Client: My target is a DUF1579 family protein from Maricaulis sp.: MTATRNDQKSLKSDLAEQGPSTHDVAGNWTAAIETMQGDGNWELAGEELVSIRYLLGGRALREDPAEYPINVFRLESTIQYDQNRDIYRLVAIDDTWGNMDIYEGGWTEANVLSLNNLRSDTSFENADGSSLHFRLTTRIEGPDSHVYQVDMSQGHGDSWRPYQRITRTRYGIENSPQ

My starting design is a 69-residue minibinder: MYDPKDLKEVIEKLREAKTEEEKKKIIKDFVKKSGKKEFSSVDILIIAKAGNITWDEAEEIILEGIREQ

Predicted complex (target, then binder):
Amino acid sequence: MTATRNDQKSLKSDLAEQGPSTHDVAGNWTAAIETMQGDGNWELAGEELVSIRYLLGGRALREDPAEYPINVFRLESTIQYDQNRDIYRLVAIDDTWGNMDIYEGGWTEANVLSLNNLRSDTSFENADGSSLHFRLTTRIEGPDSHVYQVDMSQGHGDSWRPYQRITRTRYGIENSPQ
Amino acid sequence: MYDPKDLKEVIEKLREAKTEEEKKKIIKDFVKKSGKKEFSSVDILIIAKAGNITWDEAEEIILEGIREQ
């Protein structure tokens, strides 16, 4: 038999970042929010202050809702490594649509986490019954910077087009460990 | 640039609209008030969801509103 999923899950859960700073996204961030325009250009929509914190002894990360959101509604998310499925899972909930949007995926590069809601199929359904899906890509540029991009698909993942991009820069950081 | 309060009002009006003609008027009035020549994918999705219309329909109505500016 191959190595059990438990052995592989354990190794991957132990890679939840307690060490190298390249994966530590907890902290306080300025978030420059850009939206994809019809002409194919990004437009800066504004900035938010975002807090990301560890939960459950470092086993999960929560992004708190922005205090003064640029968008018309507030959203929060929580991500954890699902040891039983050997996959990262993120849940996003908001104060407007009553939707629990579930994303799944993993590391596609050492510094890139990619999640989508294709399998969960928990995204918005168009009025004609067709589905919209989203892909969430976090590229960690360093301990104080990451880029979060949202792509959209109308073809169930056959193609993805840019939807929103959020560049996060750490602020107000005391350099001492806590 | 539109005031975020204006988009909130559009969401509420679209949720209460009873006919497609009402939805078109609501969306076009918002577009004209904004003075914008381009709208983001986020704007289109919010309008489509609130109006219970497809993405493509929302985009088309927005473009009509832009042409009428």

What is the site like?

Consultant: It spans target strands and loops, with hydrophobic V72, W97, F124, F134 and Y163 alongside polar T35, D39, E43 and N126. Every structure and outcome here is a model's prediction, unverified by measurement.

Client: Binder W55 rests against target M152 and R161, with a backbone hydrogen bond to N126. Should I expect W55→M to boost binding?

Consultant: No, expect no change. Methionine touches target L132 and M152, perhaps offsetting the lost R161 and N126 contacts. W55 stays.

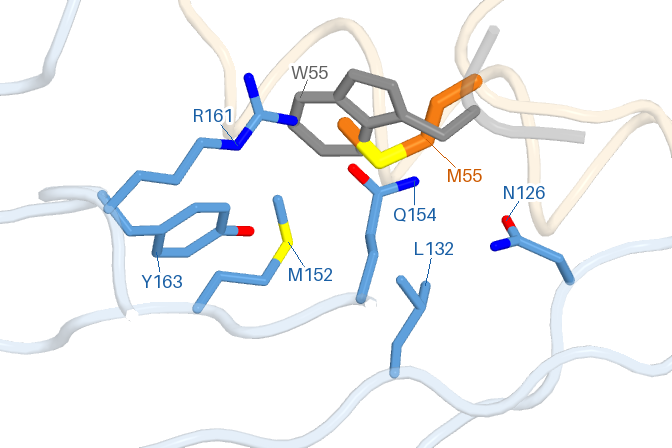
W55→M near target N126, L132, M152 and R161, with the old side chain gray, the new orange and target residues blue. Throughout, dashed lines are the polar contacts of just the one model drawn; the text counts only contacts that most of the models share.

Client: Binder E38 hydrogen-bonds to the backbone of target D39, close to its acidic side chain. Would E38→N be worth keeping?

Consultant: Yes, predicted binding improves. Asparagine also hydrogen-bonds to D39, and probably relieves repulsion between two negative charges. This mutant becomes the current lead.

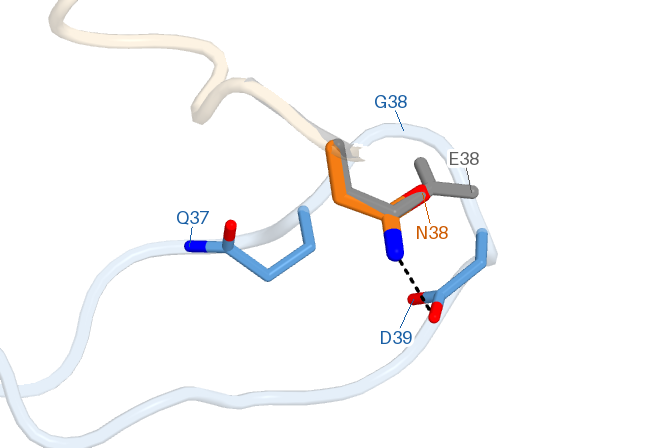
E38→N beside target Q37, G38 and D39.

Client: Binder K49 lies against target W97 and F124, and binder T54 against target N126 and D128. Would ordering K49→R with T54→I give me a better binder?

Consultant: No, an equivalent one is predicted. Those contacts persist, and arginine adds a hydrogen bond to target N99, but binder I11 leaves target V72, possibly cancelling any gain. Neither edit is kept.

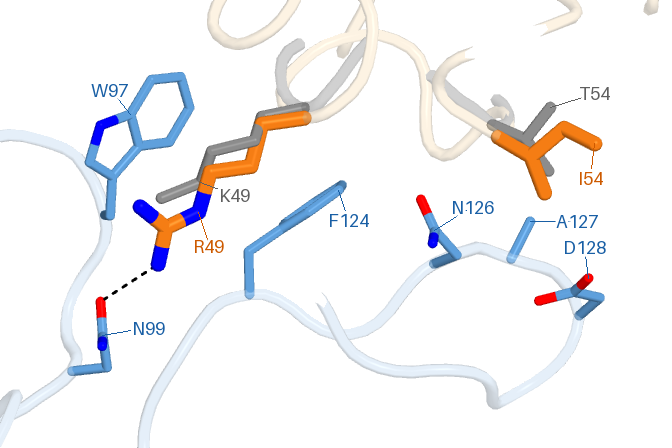
K49→R and T54→I with target W97, N99, F124, N126 and D128.

Client: Binder K8 contacts target V72, while binder S40 grazes target T35, M36 and Q37. Would you expect K8→Q with S40→N to destabilise the complex?

Consultant: Yes, I expect so. N40 hydrogen-bonds to target T35, but Q8 only brushes V72. Binder R15 also loses its hydrogen bond to the target's T96 backbone, and binder K49 leaves target F124. These losses may outweigh the new bond.

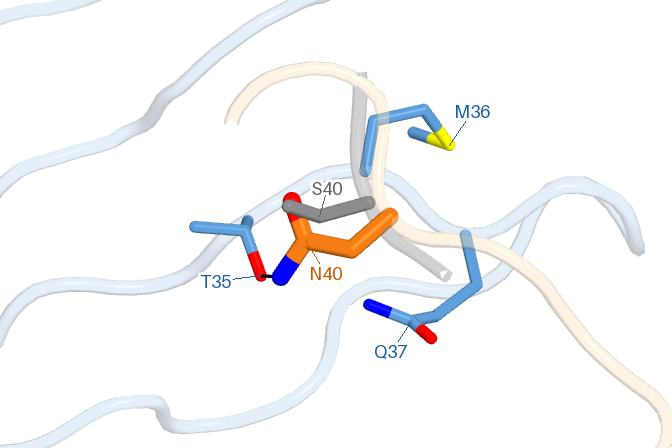
S40→N beside target T35, M36 and Q37.

Client: Binder D56 hardly reaches target Q154. Is D56→N likely to reinforce the interaction?

Consultant: No, it is predicted to stay as is. A hydrogen bond to Q154 forms, but may merely replace bonds to water. D56 stays.

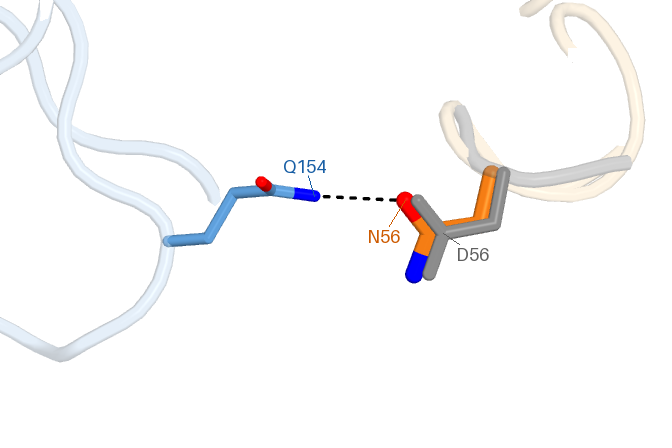
D56→N beside target Q154.

Client: Binder K36 forms a salt bridge with target E43, and binder I53 skims target N126 and A127. Is the mutant with K36→Y and I53→V a weaker or stronger partner?

Consultant: Weaker, in the prediction. Tyrosine only grazes target Q37 and E43, and valine skims A127. The lost salt bridge is a plausible cause, though the edits aren't separated.

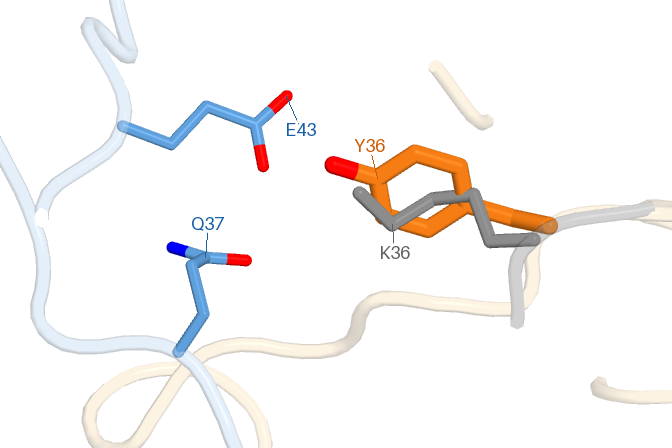
K36→Y near target Q37 and E43.

Client: Binder S41 pairs backbones with target M36 and touches Y163. Should I expect S41→K to boost binding?

Consultant: No, expect a decline. Lysine keeps both contacts but brings positive charge near target R161, which loses contact with binder W55. Repulsion is the likely problem.

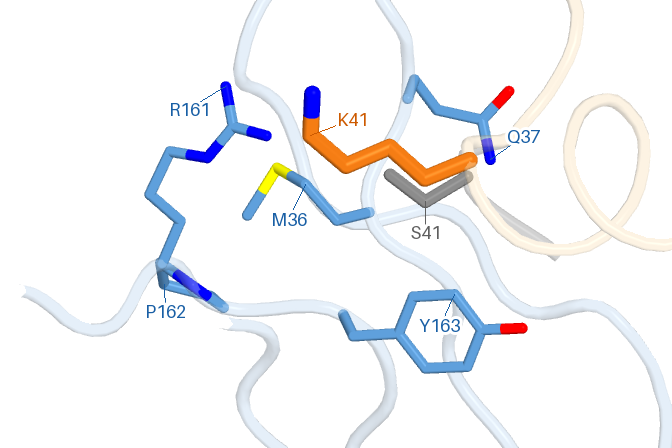
S41→K among target M36, R161 and Y163.

Client: Binder K8 and I11 both lean on target V72. Would K8→F with I11→R be worth adopting?

Consultant: No, predicted binding declines. F8 finds no lasting contact and R11 scarcely reaches V72. The binder shifts, gaining a contact with target W97 but losing others with T96, F134 and F73. Packing around V72 may help hold it in position.

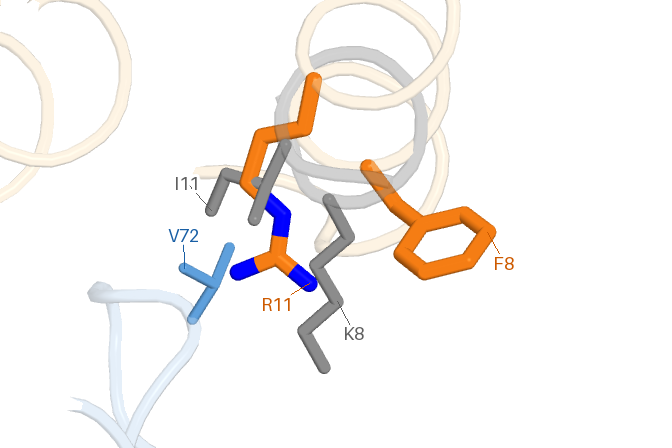
K8→F and I11→R around target V72.

Client: Binder N52 just brushes target A127. Would ordering N52→I get me a better binder?

Consultant: No, expect an equivalent one. Isoleucine also just brushes A127, so the position seems peripheral. N52 stays.

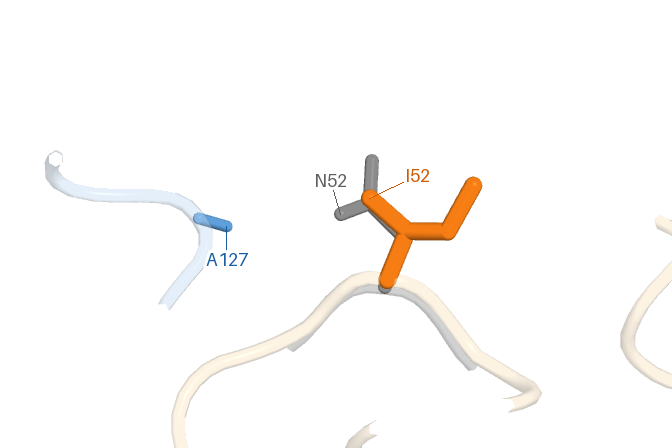
N52→I near target A127.

Client: Binder N38 hydrogen-bonds to target D39, and binder A50 grazes target W97. Would N38→V with A50→I destabilise the complex?

Consultant: Yes, that is the prediction. Valine rests on target Q37 instead, isoleucine still only grazes W97, and binder R15 loses its bond to target T96. Valine's side chain cannot hydrogen-bond, which probably contributes.

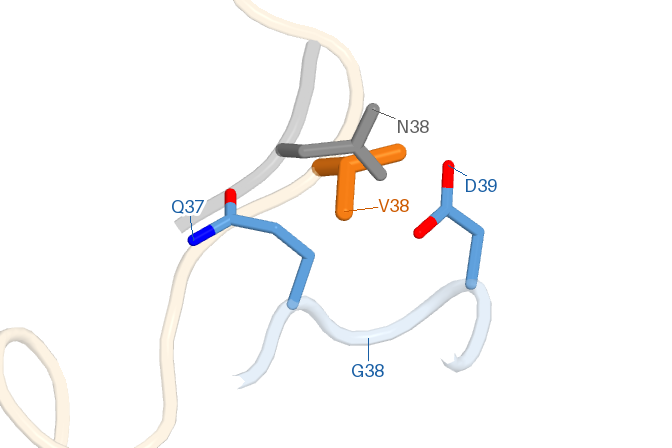
N38→V beside target Q37, G38 and D39.

Client: Binder V42 sits against target T35 and Y163, while binder I53 skims target N126 and A127. Are V42→G and I53→M likely to reinforce the interaction?

Consultant: No, expect it to be severely undermined. Glycine makes no lasting contact, and methionine only skims A127. Removing valine probably leaves a gap and loosens the binder's third helix, although I53→M may share the blame.

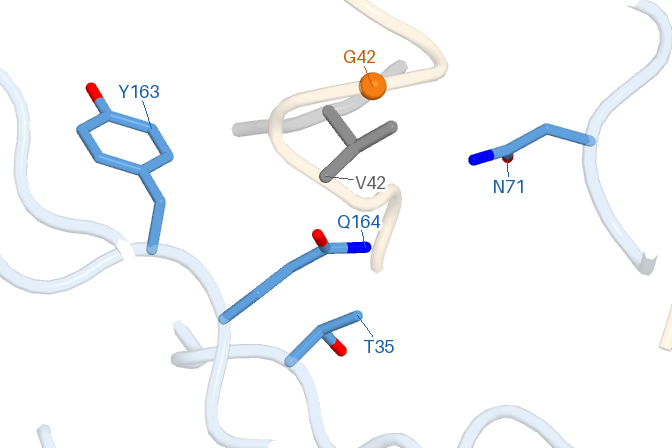
V42→G with target T35, N71, Y163 and Q164.

Client: Take that same valine against target T35 and Y163. Is the V42→W mutant a weaker or stronger partner?

Consultant: Weaker, as modelled. Tryptophan contacts target N71 and F73 instead, suggesting that it is too bulky for valine's spot.

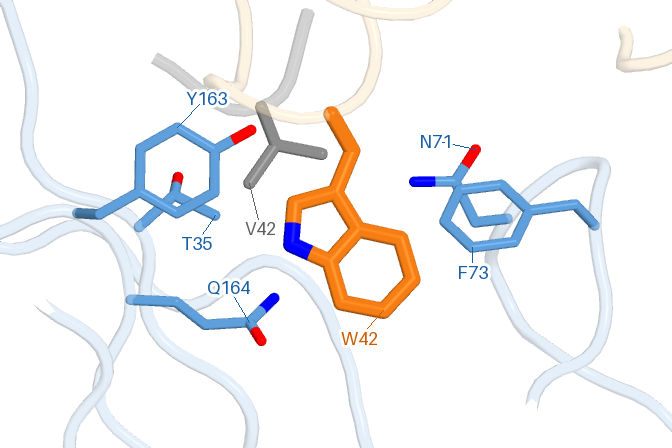
V42→W with target T35, N71, F73 and Y163.

Client: Binder L7 touches target V72, while binder I44 has no consistent target contact. Should I expect a boost from L7→M with I44→V?

Consultant: Yes, a boost is predicted. M7 still touches V72, V44 stays off the target, and binder I46 gains contact with target W97. Subtle repacking may explain it, but neither edit can be credited alone. Both join N38 in the current lead.

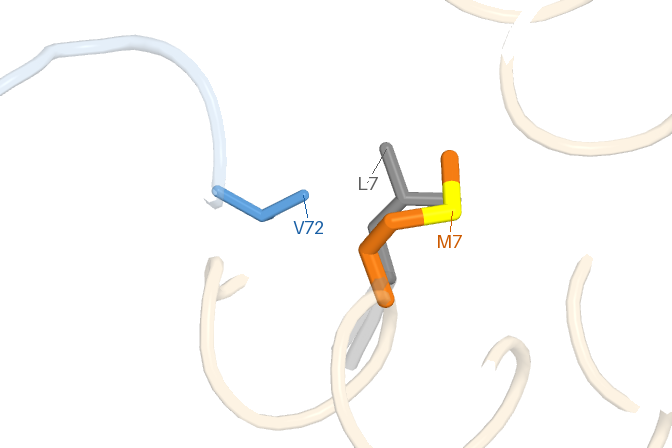
L7→M beside target V72.

Client: Binder L45 nestles against target F124, F134 and Y163. Would L45→I be worth keeping?

Consultant: No, computed binding declines. Isoleucine keeps F124 and Y163 but trades F134 for target M152. Branching nearer the backbone probably fits this aromatic pocket less well.

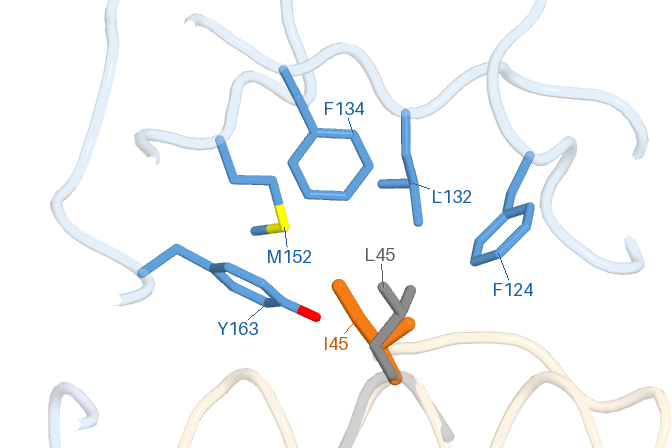
L45→I among target F124, F134, M152 and Y163.

Client: Binder F39 pairs backbones with target G38. Would ordering F39→M give me a better binder than I have now?

Consultant: Yes, a better one is predicted. Methionine keeps that hydrogen bond and settles against G38. Binder S40 gains a hydrogen bond to target T35, and binder M1 reaches target T35 and A45. The more flexible side chain may let the loop seat closer. The current lead takes this edit.

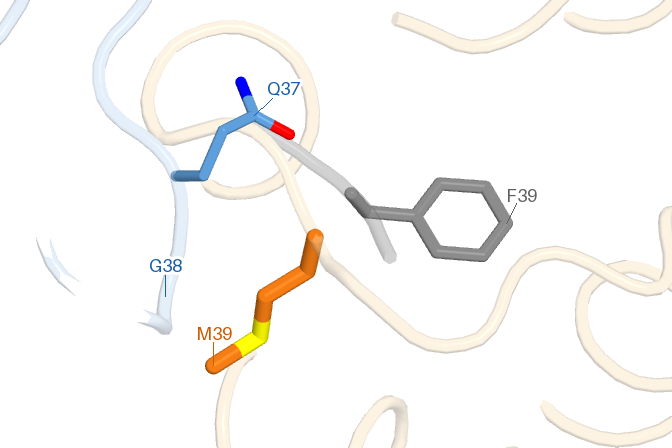
F39→M beside target Q37 and G38.

Client: Binder P4 grazes target I70, N71 and V72, and binder I46 rests on target F73 and W97. Would you expect P4→A with I46→L to destabilise the complex?

Consultant: Yes, expect a less stable complex. Alanine grazes the same residues, while leucine keeps F73 but trades W97 for V72. Binder S40 loses its bond to target T35, and binder S41 its packing against target M36. The changed shape at 46 may be responsible, but I can't exclude P4→A.

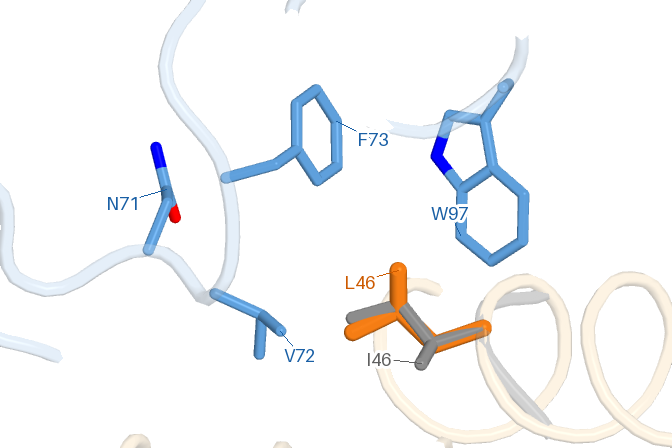
I46→L among target V72, F73 and W97.

Client: Which design comes out best overall?

Consultant: The one carrying L7→M, E38→N, F39→M and I44→V. It is predicted to bind far better than the start, with a confidently modelled interface: MYDPKDMKEVIEKLREAKTEEEKKKIIKDFVKKSGKKNMSSVDVLIIAKAGNITWDEAEEIILEGIREQ

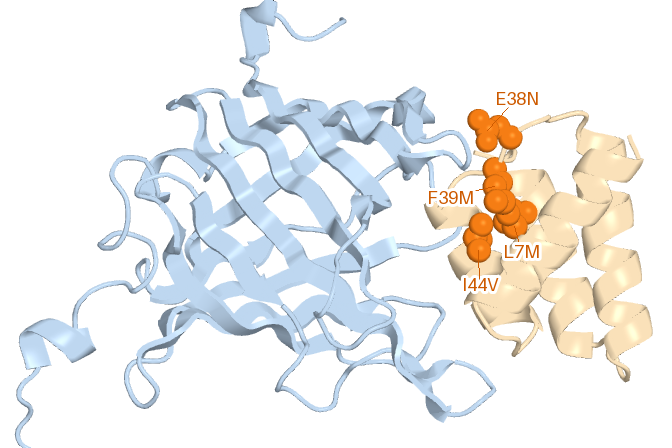
The whole final complex, with the target pale blue, the binder pale orange and side chains that differ from the start as orange spheres.

Client: So what does this target want from a binder?

Consultant: The predictions favor closely fitted aliphatic side chains on the third helix: V42 against target T35 and Y163, L45 among target F124, F134 and Y163, and probably I46 on target F73 and W97. On the first helix, M7, K8 and I11 cover target V72.

In the binder's loop, they favor neutral, polar N38 beside target D39, flexible M39, and probably positive K36. Binder residues 39 and 41 pair backbones with target G38 and M36.

The substitutions at binder 49, 52, 54, 55 and 56 look tolerated, and an extra hydrogen bond alone need not help. The predictions argue against negative charge beside target D39, positive charge near target R161, glycine or tryptophan at binder 42, and altered branching at binder 45.